# Tuning a minibinder against a Bacteroidota transposase

The target is a transposase from Bacteroidota, possibly just one domain of it: MSKRIFDEPFKRMALDLAHARGSIKDVAIELGISSNLLSKWKEREGIAKADTTSLSEDQQLIRKLQKELKEAQLERLRVSGLSMIIIL

The starting design is a 67-residue minibinder: PPPGMTIQRFTFEGHPAMIIEDKDRLEIWVRKPRTGAVVMFEGDPNDLSDDDVETLLEIAVDKLEAL

Co-folded model of the target and the binder:
Amino acid sequence: MSKRIFDEPFKRMALDLAHARGSIKDVAIELGISSNLLSKWKEREGIAKADTTSLSEDQQLIRKLQKELKEAQLERLRVSGLSMIIIL
Amino acid sequence: PPPGMTIQRFTFEGHPAMIIEDKDRLEIWVRKPRTGAVVMFEGDPNDLSDDDVETLLEIAVDKLEAL
């Protein structure tokens, strides 16, 4: 099966549905996506709304932890055989 | 394209992107607009979830914007 790529209109619809239903899990099941993916989009929506000149200390920590999580996930995938190439 | 191969072209966070996939090989290509800079990942699609692919796209954009 091909990997699913989600565009911004789909993500917005999914988040609106999750808000209306009050349940990330139920909406993820209905849309056939992982609960983790929908939770990630919700978390990112909240950070984007707070993207003014000053972030709270908690929001700064969340951004830092999200960056660290991405790097840890990249390392996990590289150990599993993923290759990365940067071309200038 | 050969049977079992797919090519998806799209824009991700303002960056042209492409995913080429067959049974045992997946490539993710992301290019910085108006430059020649590219980040490419290659791996086994059976080891990569949709979550992993989105994370790799995000990482590619982060690296291109750091150039």
């Amino acid at each position: 099966m091909s990997k699913r790529i989600f565009d911004e209109p789909f993500k917005r619809m999914a988040l609106d549905l999750a808000h209306a239903r009050g349940s990330i899990k139920d909406v993820a099941i209905e849309l056939g996506i992982s609960s983790n993916l929908l939770s990630k989009w919700k978390e990112r929506e909240g950070i984007a709304k707070a993207d003014t000149t000053s972030l709270s200390e908690d929001q700064q920590l969340i951004r830092k932890l999200q960056k660290e999580l991405k790097e840890a996930q990249l390392e996990r995938l590289r150990v599993s055989g993923l290759s990365m190439i940067i071309i200038l | 394209p050969p049977p079992g191969m797919t090519i998806q072209r799209f824009t991700f966070e303002g960056h042209p992107a492409m995913i080429i996939e067959d049974k045992d090989r997946l490539e993710i290509w992301v290019r910085k607009p108006r430059t020649g800079a590219v980040v490419m990942f290659e791996g086994d699609p059976n080891d990569l979830s949709d979550d992993d692919v989105e994370t790799l796209l995000e990482i590619a954009v982060d690296k291109l914007e750091a150039l």

The site has three parts. The target's N-terminal loop, including S2 through I5, lies against the binder's sheet and the start of its helix. Target helices present L37, K40, W41, R44, K70 and L77 to that helix. Finally, the target's S83 to I87 form a strand that pairs with the binder's fourth strand.

Every structure and outcome here is computed by a prediction model, not measured. Each step mutates the best design so far and is compared with it.

## The binder's helix and the sheet beside it

Step 1. If the starting design acquires K63I, which way is binding predicted to move?

Result: Sharply downward. The binder's K63, late in the helix, rests against the target's M84. Isoleucine might seem a natural neighbor for methionine, but the model can no longer place the binder reliably. A branched side chain may be a poor substitute for lysine's long, flexible one.

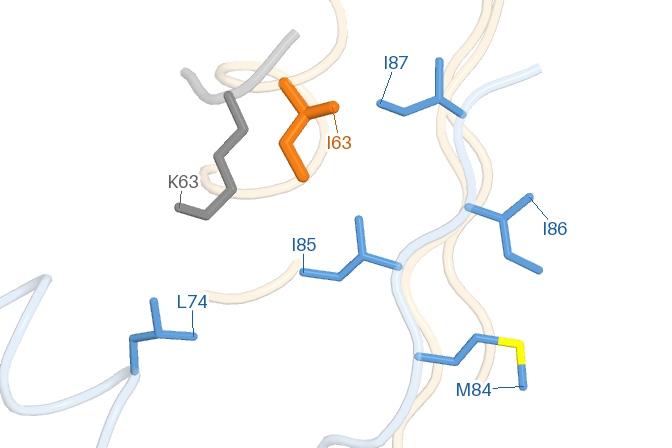
K63I near target M84 and I86, with the old side chain in gray, the new one in orange and target residues in blue. Each close-up shows one of several predicted models, with close polar atoms joined by dashes; the discussion ignores those that don't recur across predictions.

Step 2. Would a variant with L48A, L56V and K63S be a stronger or a weaker candidate for binding?

Result: Much weaker, the prediction suggests, with no dependable arrangement of the complex. Originally, the binder's loop residue L48 touches target L77, while in the helix L56 meets L77 and L82, and K63 meets M84. Shortening all three plausibly strips away hydrophobic contact, though their effects cannot be separated.

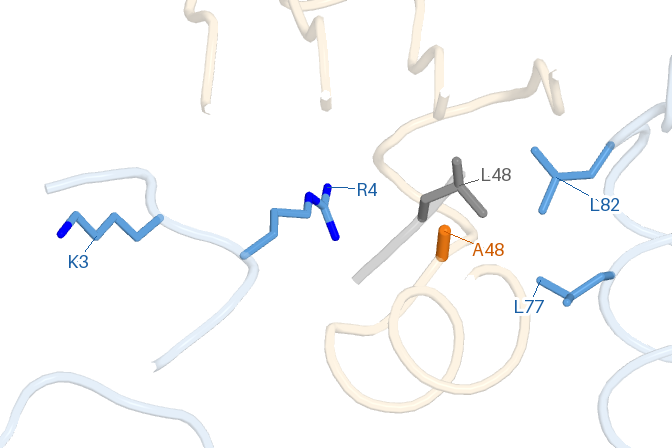
L48A with target K3, R4, L77 and L82.

Step 3. Assuming the R25T variant were built, would it beat the starting design at binding?

Result: Most likely yes, according to the model. Position 25 is in the binder's third strand, and neither arginine nor threonine keeps any regular contact with the target, so contacts don't explain the gain. Threonine's liking for strands might help the fold. R25T carries forward.

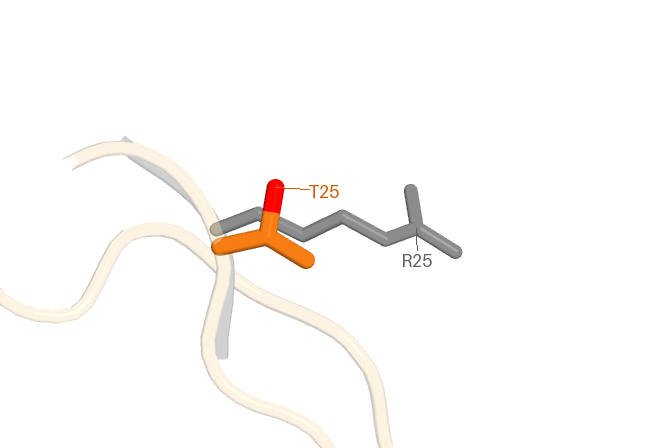
R25T, with no target residue near enough to be drawn.

Step 4. Do G36A and D52Y together strengthen predicted binding?

Result: No, it gets far weaker, and the binder's placement becomes uncertain. G36, in the fourth strand, only grazes target I87 and L88. D52, in the helix, forms a salt bridge with target R76 and leans on L77. Tyrosine removes that charge and adds bulk, while alanine restricts the backbone, so either could be responsible.

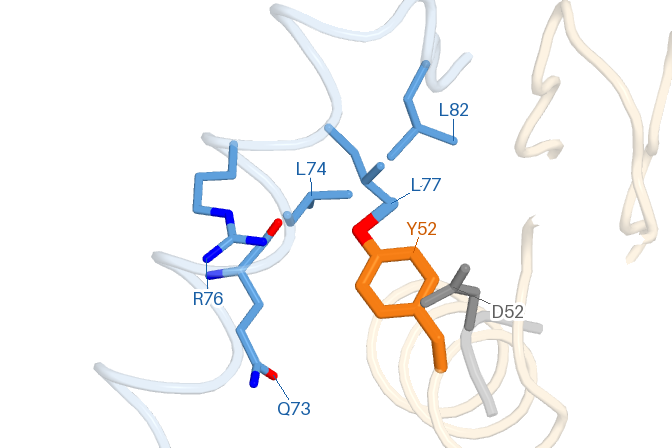
D52Y among target Q73, L74, R76, L77 and L82.

Step 5. If the best design so far picks up L26I and L48I, where does binding go?

Result: Upward, in the prediction. In the third strand, I26 lies against target K3 as leucine did. In the loop, I48 keeps its backbone hydrogen bond to K3 but gives up the contact with L77. These contacts offer no clear reason for the gain, and neither mutation can claim it alone. Both are kept.

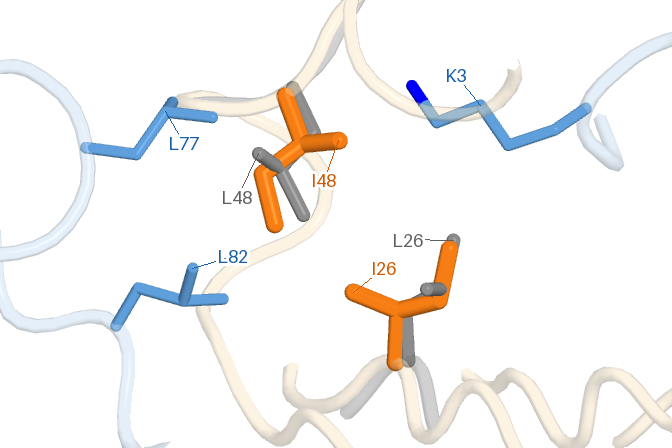
L48I and L26I with target K3, L77 and L82.

Step 6. Does combining F41T, D47F and E54Y make a stronger or a weaker candidate?

Result: A far weaker one, as modelled. T41 retains the fourth strand's contacts with target L82 and M84, and the loop's F47 settles against S80, which aspartate only brushed.

In the helix, E54 has salt bridges to target K11 and K40 and a hydrogen bond to W41. Tyrosine trades these for packing against I5, L37, K40 and W41 and a hydrogen bond to the F6 backbone. The binder's E58 also loses its bridges to K40 and R44, while its E13 gains one to R44. This mixed exchange singles out no cause.

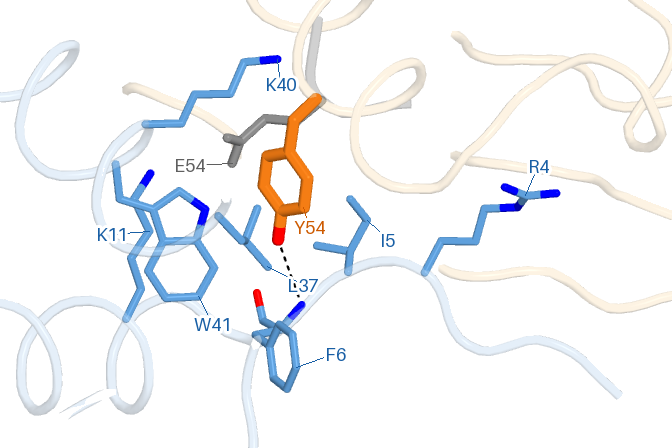
E54Y with target I5, F6, K11, L37, K40 and W41.

## The target's N-terminal loop and helical face

Step 7. Would a binder built with I7V and Q8E outperform the best design so far?

Result: Probably not; it is predicted to fall far short. Both positions are in the first strand, where residue 7 stays clear of the target either way. Q8 hydrogen-bonds to the backbone of target K3, whereas E8 touches K3 and forms a salt bridge with R4. The binder's F10 and I19 lose target I5, and E21 loses its bond to K3. The new charge pair seems to come at the price of displacing the target's loop.

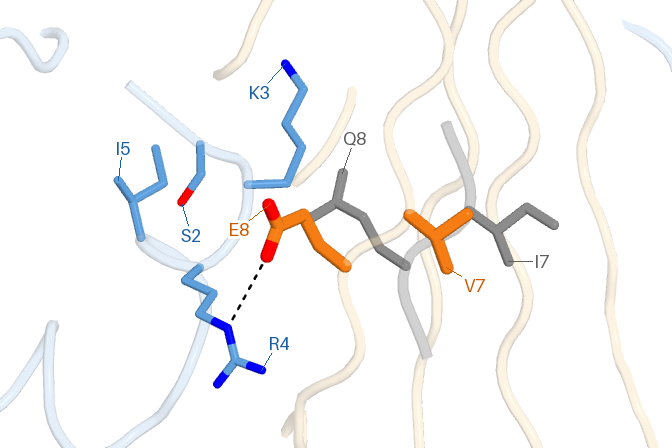
Q8E and I7V beside target S2, K3, R4 and I5.

Step 8. Is D52F expected to strengthen binding?

Result: No, the computed binding is much weaker, and the model finds no convincing complex. Phenylalanine cannot reproduce the aspartate's salt bridge to target R76, and being next to L77 evidently does not compensate. Together with step 4, this suggests that an aromatic ring suits this helix position poorly, through its bulk or its lack of charge.

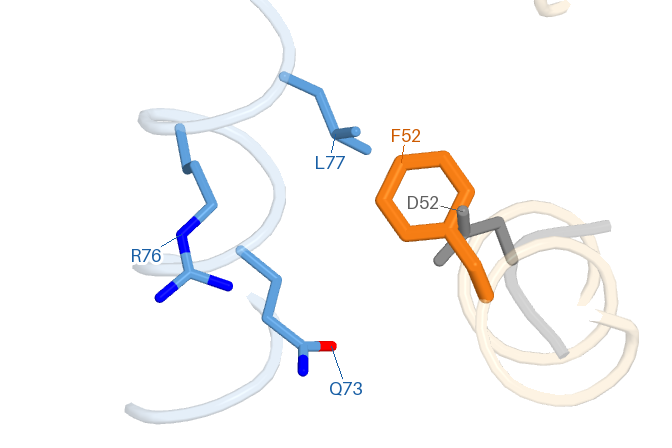
D52F near target Q73, R76 and L77.

Step 9. Suppose the binder takes on T6Q, L56I and I59T: which way does binding shift?

Result: Downward, by the model's estimate. In the first strand, Q6 only skims target S2, where threonine made firm contact. In the helix, I56 still meets L77 and L82, while T59 keeps L74 but no longer reaches K70. Thinner packing at positions 6 and 59 is a plausible explanation, though no mutation is isolated.

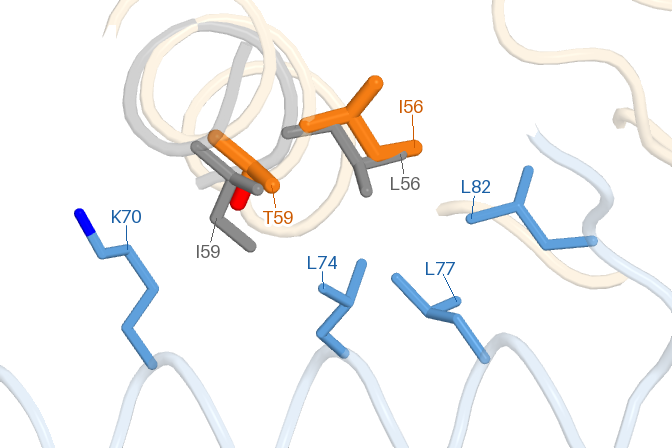
L56I and I59T facing target K70, L74, L77 and L82.

Step 10. Would I19V, M40F and V53M yield a stronger or a weaker candidate?

Result: Weaker, the calculation indicates. Valine at 19, in the second strand, nearly loses touch with target I5. F40 preserves the fourth strand's backbone bonding and side-chain contact with I85. In the helix, M53 reaches I5 as well as K3, but the binder's D50 stops resting against R4. The reshuffled packing around the target's loop may be the cost.

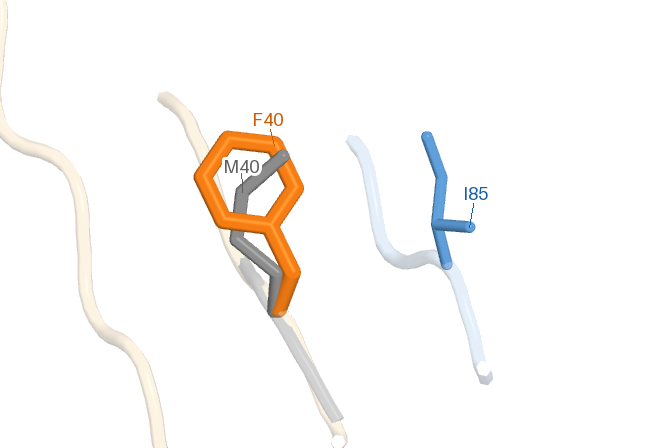
M40F next to target I85.

Step 11. If a variant with Q8W, E42N and E54R were made, would it bind better than the best design so far?

Result: Probably not; it is modelled as far worse. N42 maintains the strand's backbone bond to target S83, but W8 and R54 both drop out of the interface. The binder's E21, I26 and P45 also let go of target K3. Arginine at 54 is plausibly repelled by K11 and K40, which paired with glutamate, and tryptophan fails to replace glutamine's bond to K3.

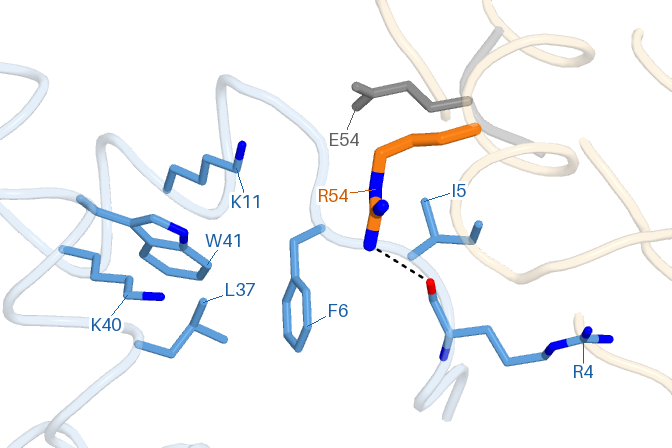
E54R with target K11, L37, K40 and W41.

## The paired strands and their neighbors

Step 12. Does K63L improve predicted binding to the target?

Result: No, it falls steeply. As with isoleucine in step 1, replacing the lysine beside target M84 leaves the model unsure where the binder sits. Greasiness alone is evidently not enough here. Lysine's reach or its charged tip may matter, although its contact with M84 does not say which.

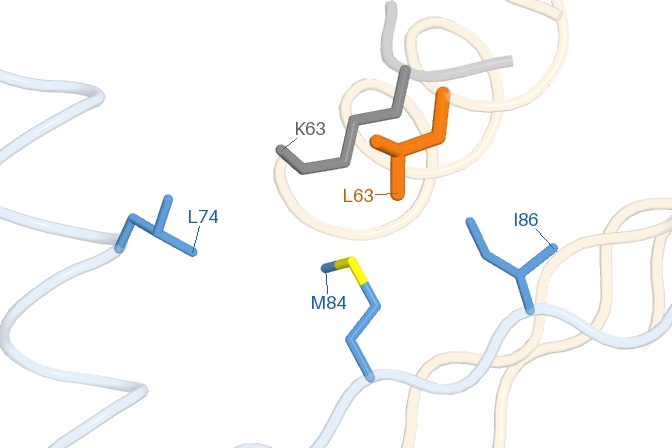
K63L near target L74, M84 and I86.

Step 13. With V38T, F41T and E54Y added to the best design so far, which direction does binding take?

Result: Upward, the model predicts, and all three carry forward. T38 preserves the backbone pairing with target I87, and T41 still contacts L82 and M84. Y54 gives up glutamate's salt bridges to nestle among I5, F6, L37, K40 and W41, hydrogen-bonding to the F6 backbone. That largely nonpolar pocket seems well suited to a ring with a polar tip.

As in step 6, the binder's E13 gains a bridge to target R44, and E58 loses its bridges to K40 and R44. The two variants differ only in having V38T here and D47F there. So F41T and E54Y can belong to an improved design, but whether D47F hurts, V38T helps, or both, remains open.

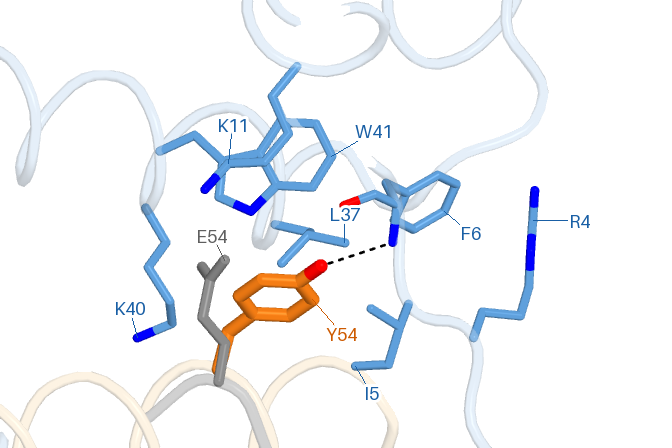
E54Y surrounded by target I5, F6, K11, L37, K40 and W41.

## The polar rim and the binder's loops

Step 14. Is a variant carrying E21Q, E42R and D51H a stronger or a weaker prospect?

Result: Much weaker, going by the prediction. In the second strand, Q21 loses glutamate's contact with target S2 and its bond to the K3 backbone. R42 keeps the strand pairing with S83. In the helix, D51 hydrogen-bonds to S34 and touches L37, whereas histidine lies against N36 and K40.

The binder's T6, Q8 and F10 also lose their usual partners, suggesting that the target's loop has slipped. All three mutations remove negative charge, which may matter against such a basic site.

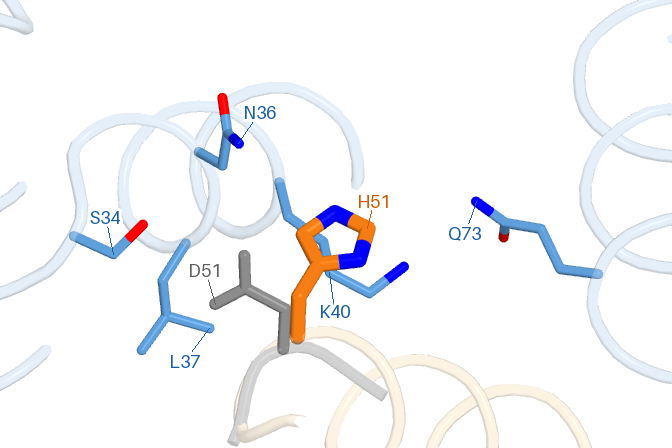
D51H with target S34, N36, L37, K40 and Q73.

Step 15. Assuming D50R were built, would it outdo the best design so far?

Result: Probably not; the computed binding is far poorer. D50, at the start of the helix, lies against target R4 and hydrogen-bonds to its backbone. Arginine makes no lasting contact, perhaps because it brings positive charge close to K3 and R4. The loss spreads, with the binder's T6, Q8 and F10 releasing S2, K3 and I5.

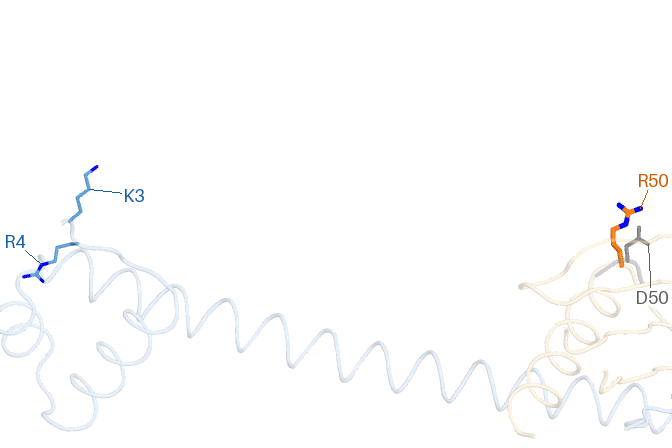
D50R beside target K3 and R4.

Step 16. Does the model expect E13K to strengthen binding?

Result: No, it expects a large drop. The binder's loop residue E13 has formed a salt bridge with target R44 since step 13. Lysine loses that contact and probably repels the arginine. Farther away, the binder's T6 and E21 lose S2, and Q8 loses K3, so the disturbance appears to reach beyond one charge pair.

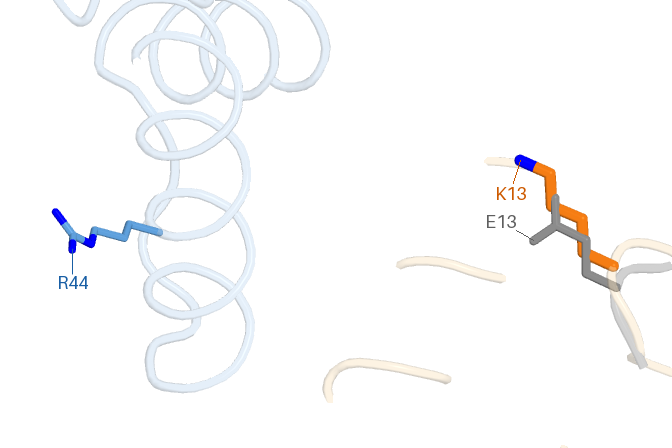
E13K with target R44.

Step 17. If the binder gains A37S and E58F, which way is binding likely to go?

Result: Well downward, as computed. Position 37, in the fourth strand, only grazes target I87 and L88 with either side chain. In the helix, E58 lies against K40 and R44 and bridges to K70, while phenylalanine retains only R44. The binder's D50 and D51 also lose packing with R4 and L37. Removing an acid from this basic cluster is the likelier cause, though it is not tested alone.

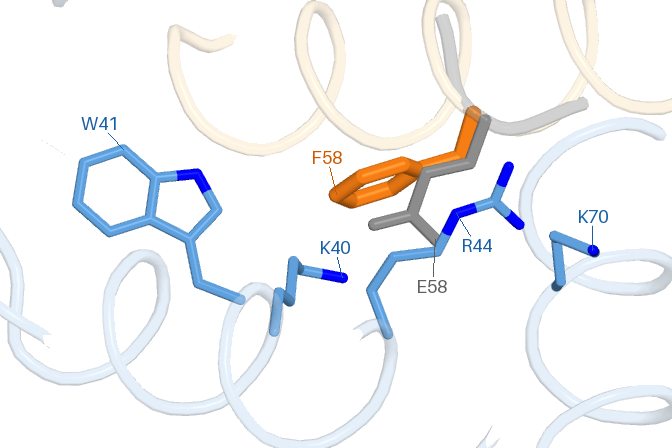
E58F among target K40, W41, R44 and K70.

Step 18. Would P45Q with T55Y make the binder a stronger or a weaker candidate?

Result: Far weaker in the model, which cannot settle on a trustworthy complex. The loop's P45 makes a backbone hydrogen bond to target K3, and the helix's T55 hydrogen-bonds to K40. Glutamine could loosen the loop, and tyrosine could crowd the helical face, but this step cannot tell the two apart.

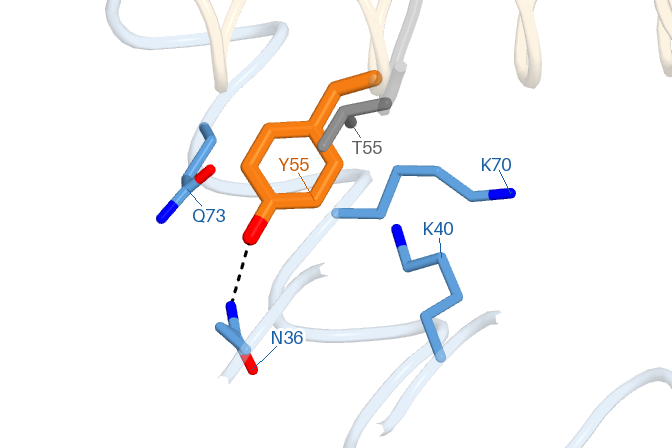
T55Y near target N36, K40, K70 and Q73.

Step 19. Were G43N built, would it beat the best design so far?

Result: Probably not; it is predicted to trail badly, with no reliable placement on the target. G43 ends the fourth strand and hardly reaches target L82, so its contacts explain little. Glycine may permit a backbone shape, or leave room, that the following loop needs to meet K3.

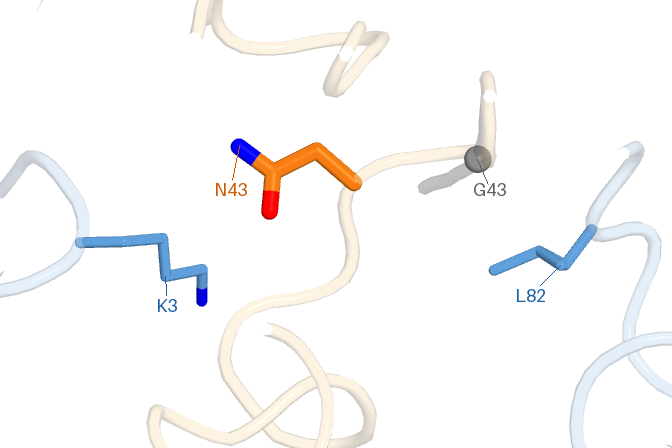
G43N, laid onto the earlier design's pose, with target K3 and L82.

## The whole interface

The best design overall comes from step 13 and carries R25T, L26I, V38T, F41T, L48I and E54Y. It is predicted to bind far better than the start, and the model is confident in its interface.

Its sequence is: PPPGMTIQRFTFEGHPAMIIEDKDTIEIWVRKPRTGATVMTEGDPNDISDDDVYTLLEIAVDKLEAL

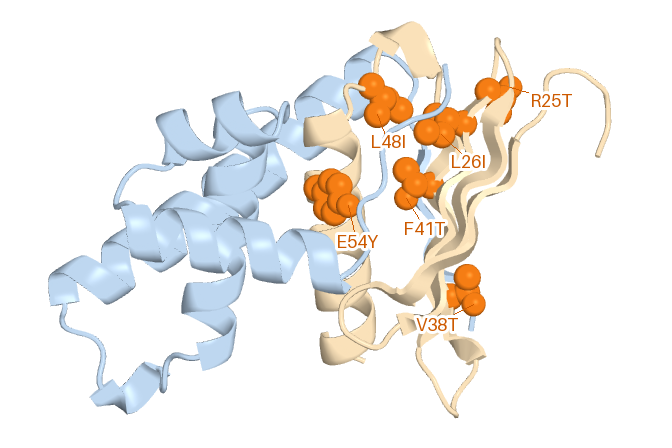
The final complex, with the target in pale blue, the binder in pale orange and side chains that differ from the start as orange spheres.

So what does this target want? The predictions favor a binder that holds the target's N-terminal loop in place. Binder Q8, E21 and D50 provide polar side chains that bond to the K3 and R4 backbone, P45 and I48 add backbone bonds, and F10 and I19 give I5 a hydrophobic rest.

Along the paired strands, binder positions 38, 40 and 42 bond through their backbones to target I87, I85 and S83, and those bonds survive varied side chains. On the helix, the favored design has tyrosine at 54 in the pocket by target W41, and full-sized aliphatic residues at 56 and 59 against L74, L77 and L82. Acids at binder positions 13, 58 and 62 complement target R44 and K70.

The predictions also favor keeping the binder's G43, D52 and K63. They argue against positive charge at 13 or 50, an aromatic ring at 52, leucine or isoleucine at 63, and any new contact that comes at the expense of the grip on the target's N-terminal loop.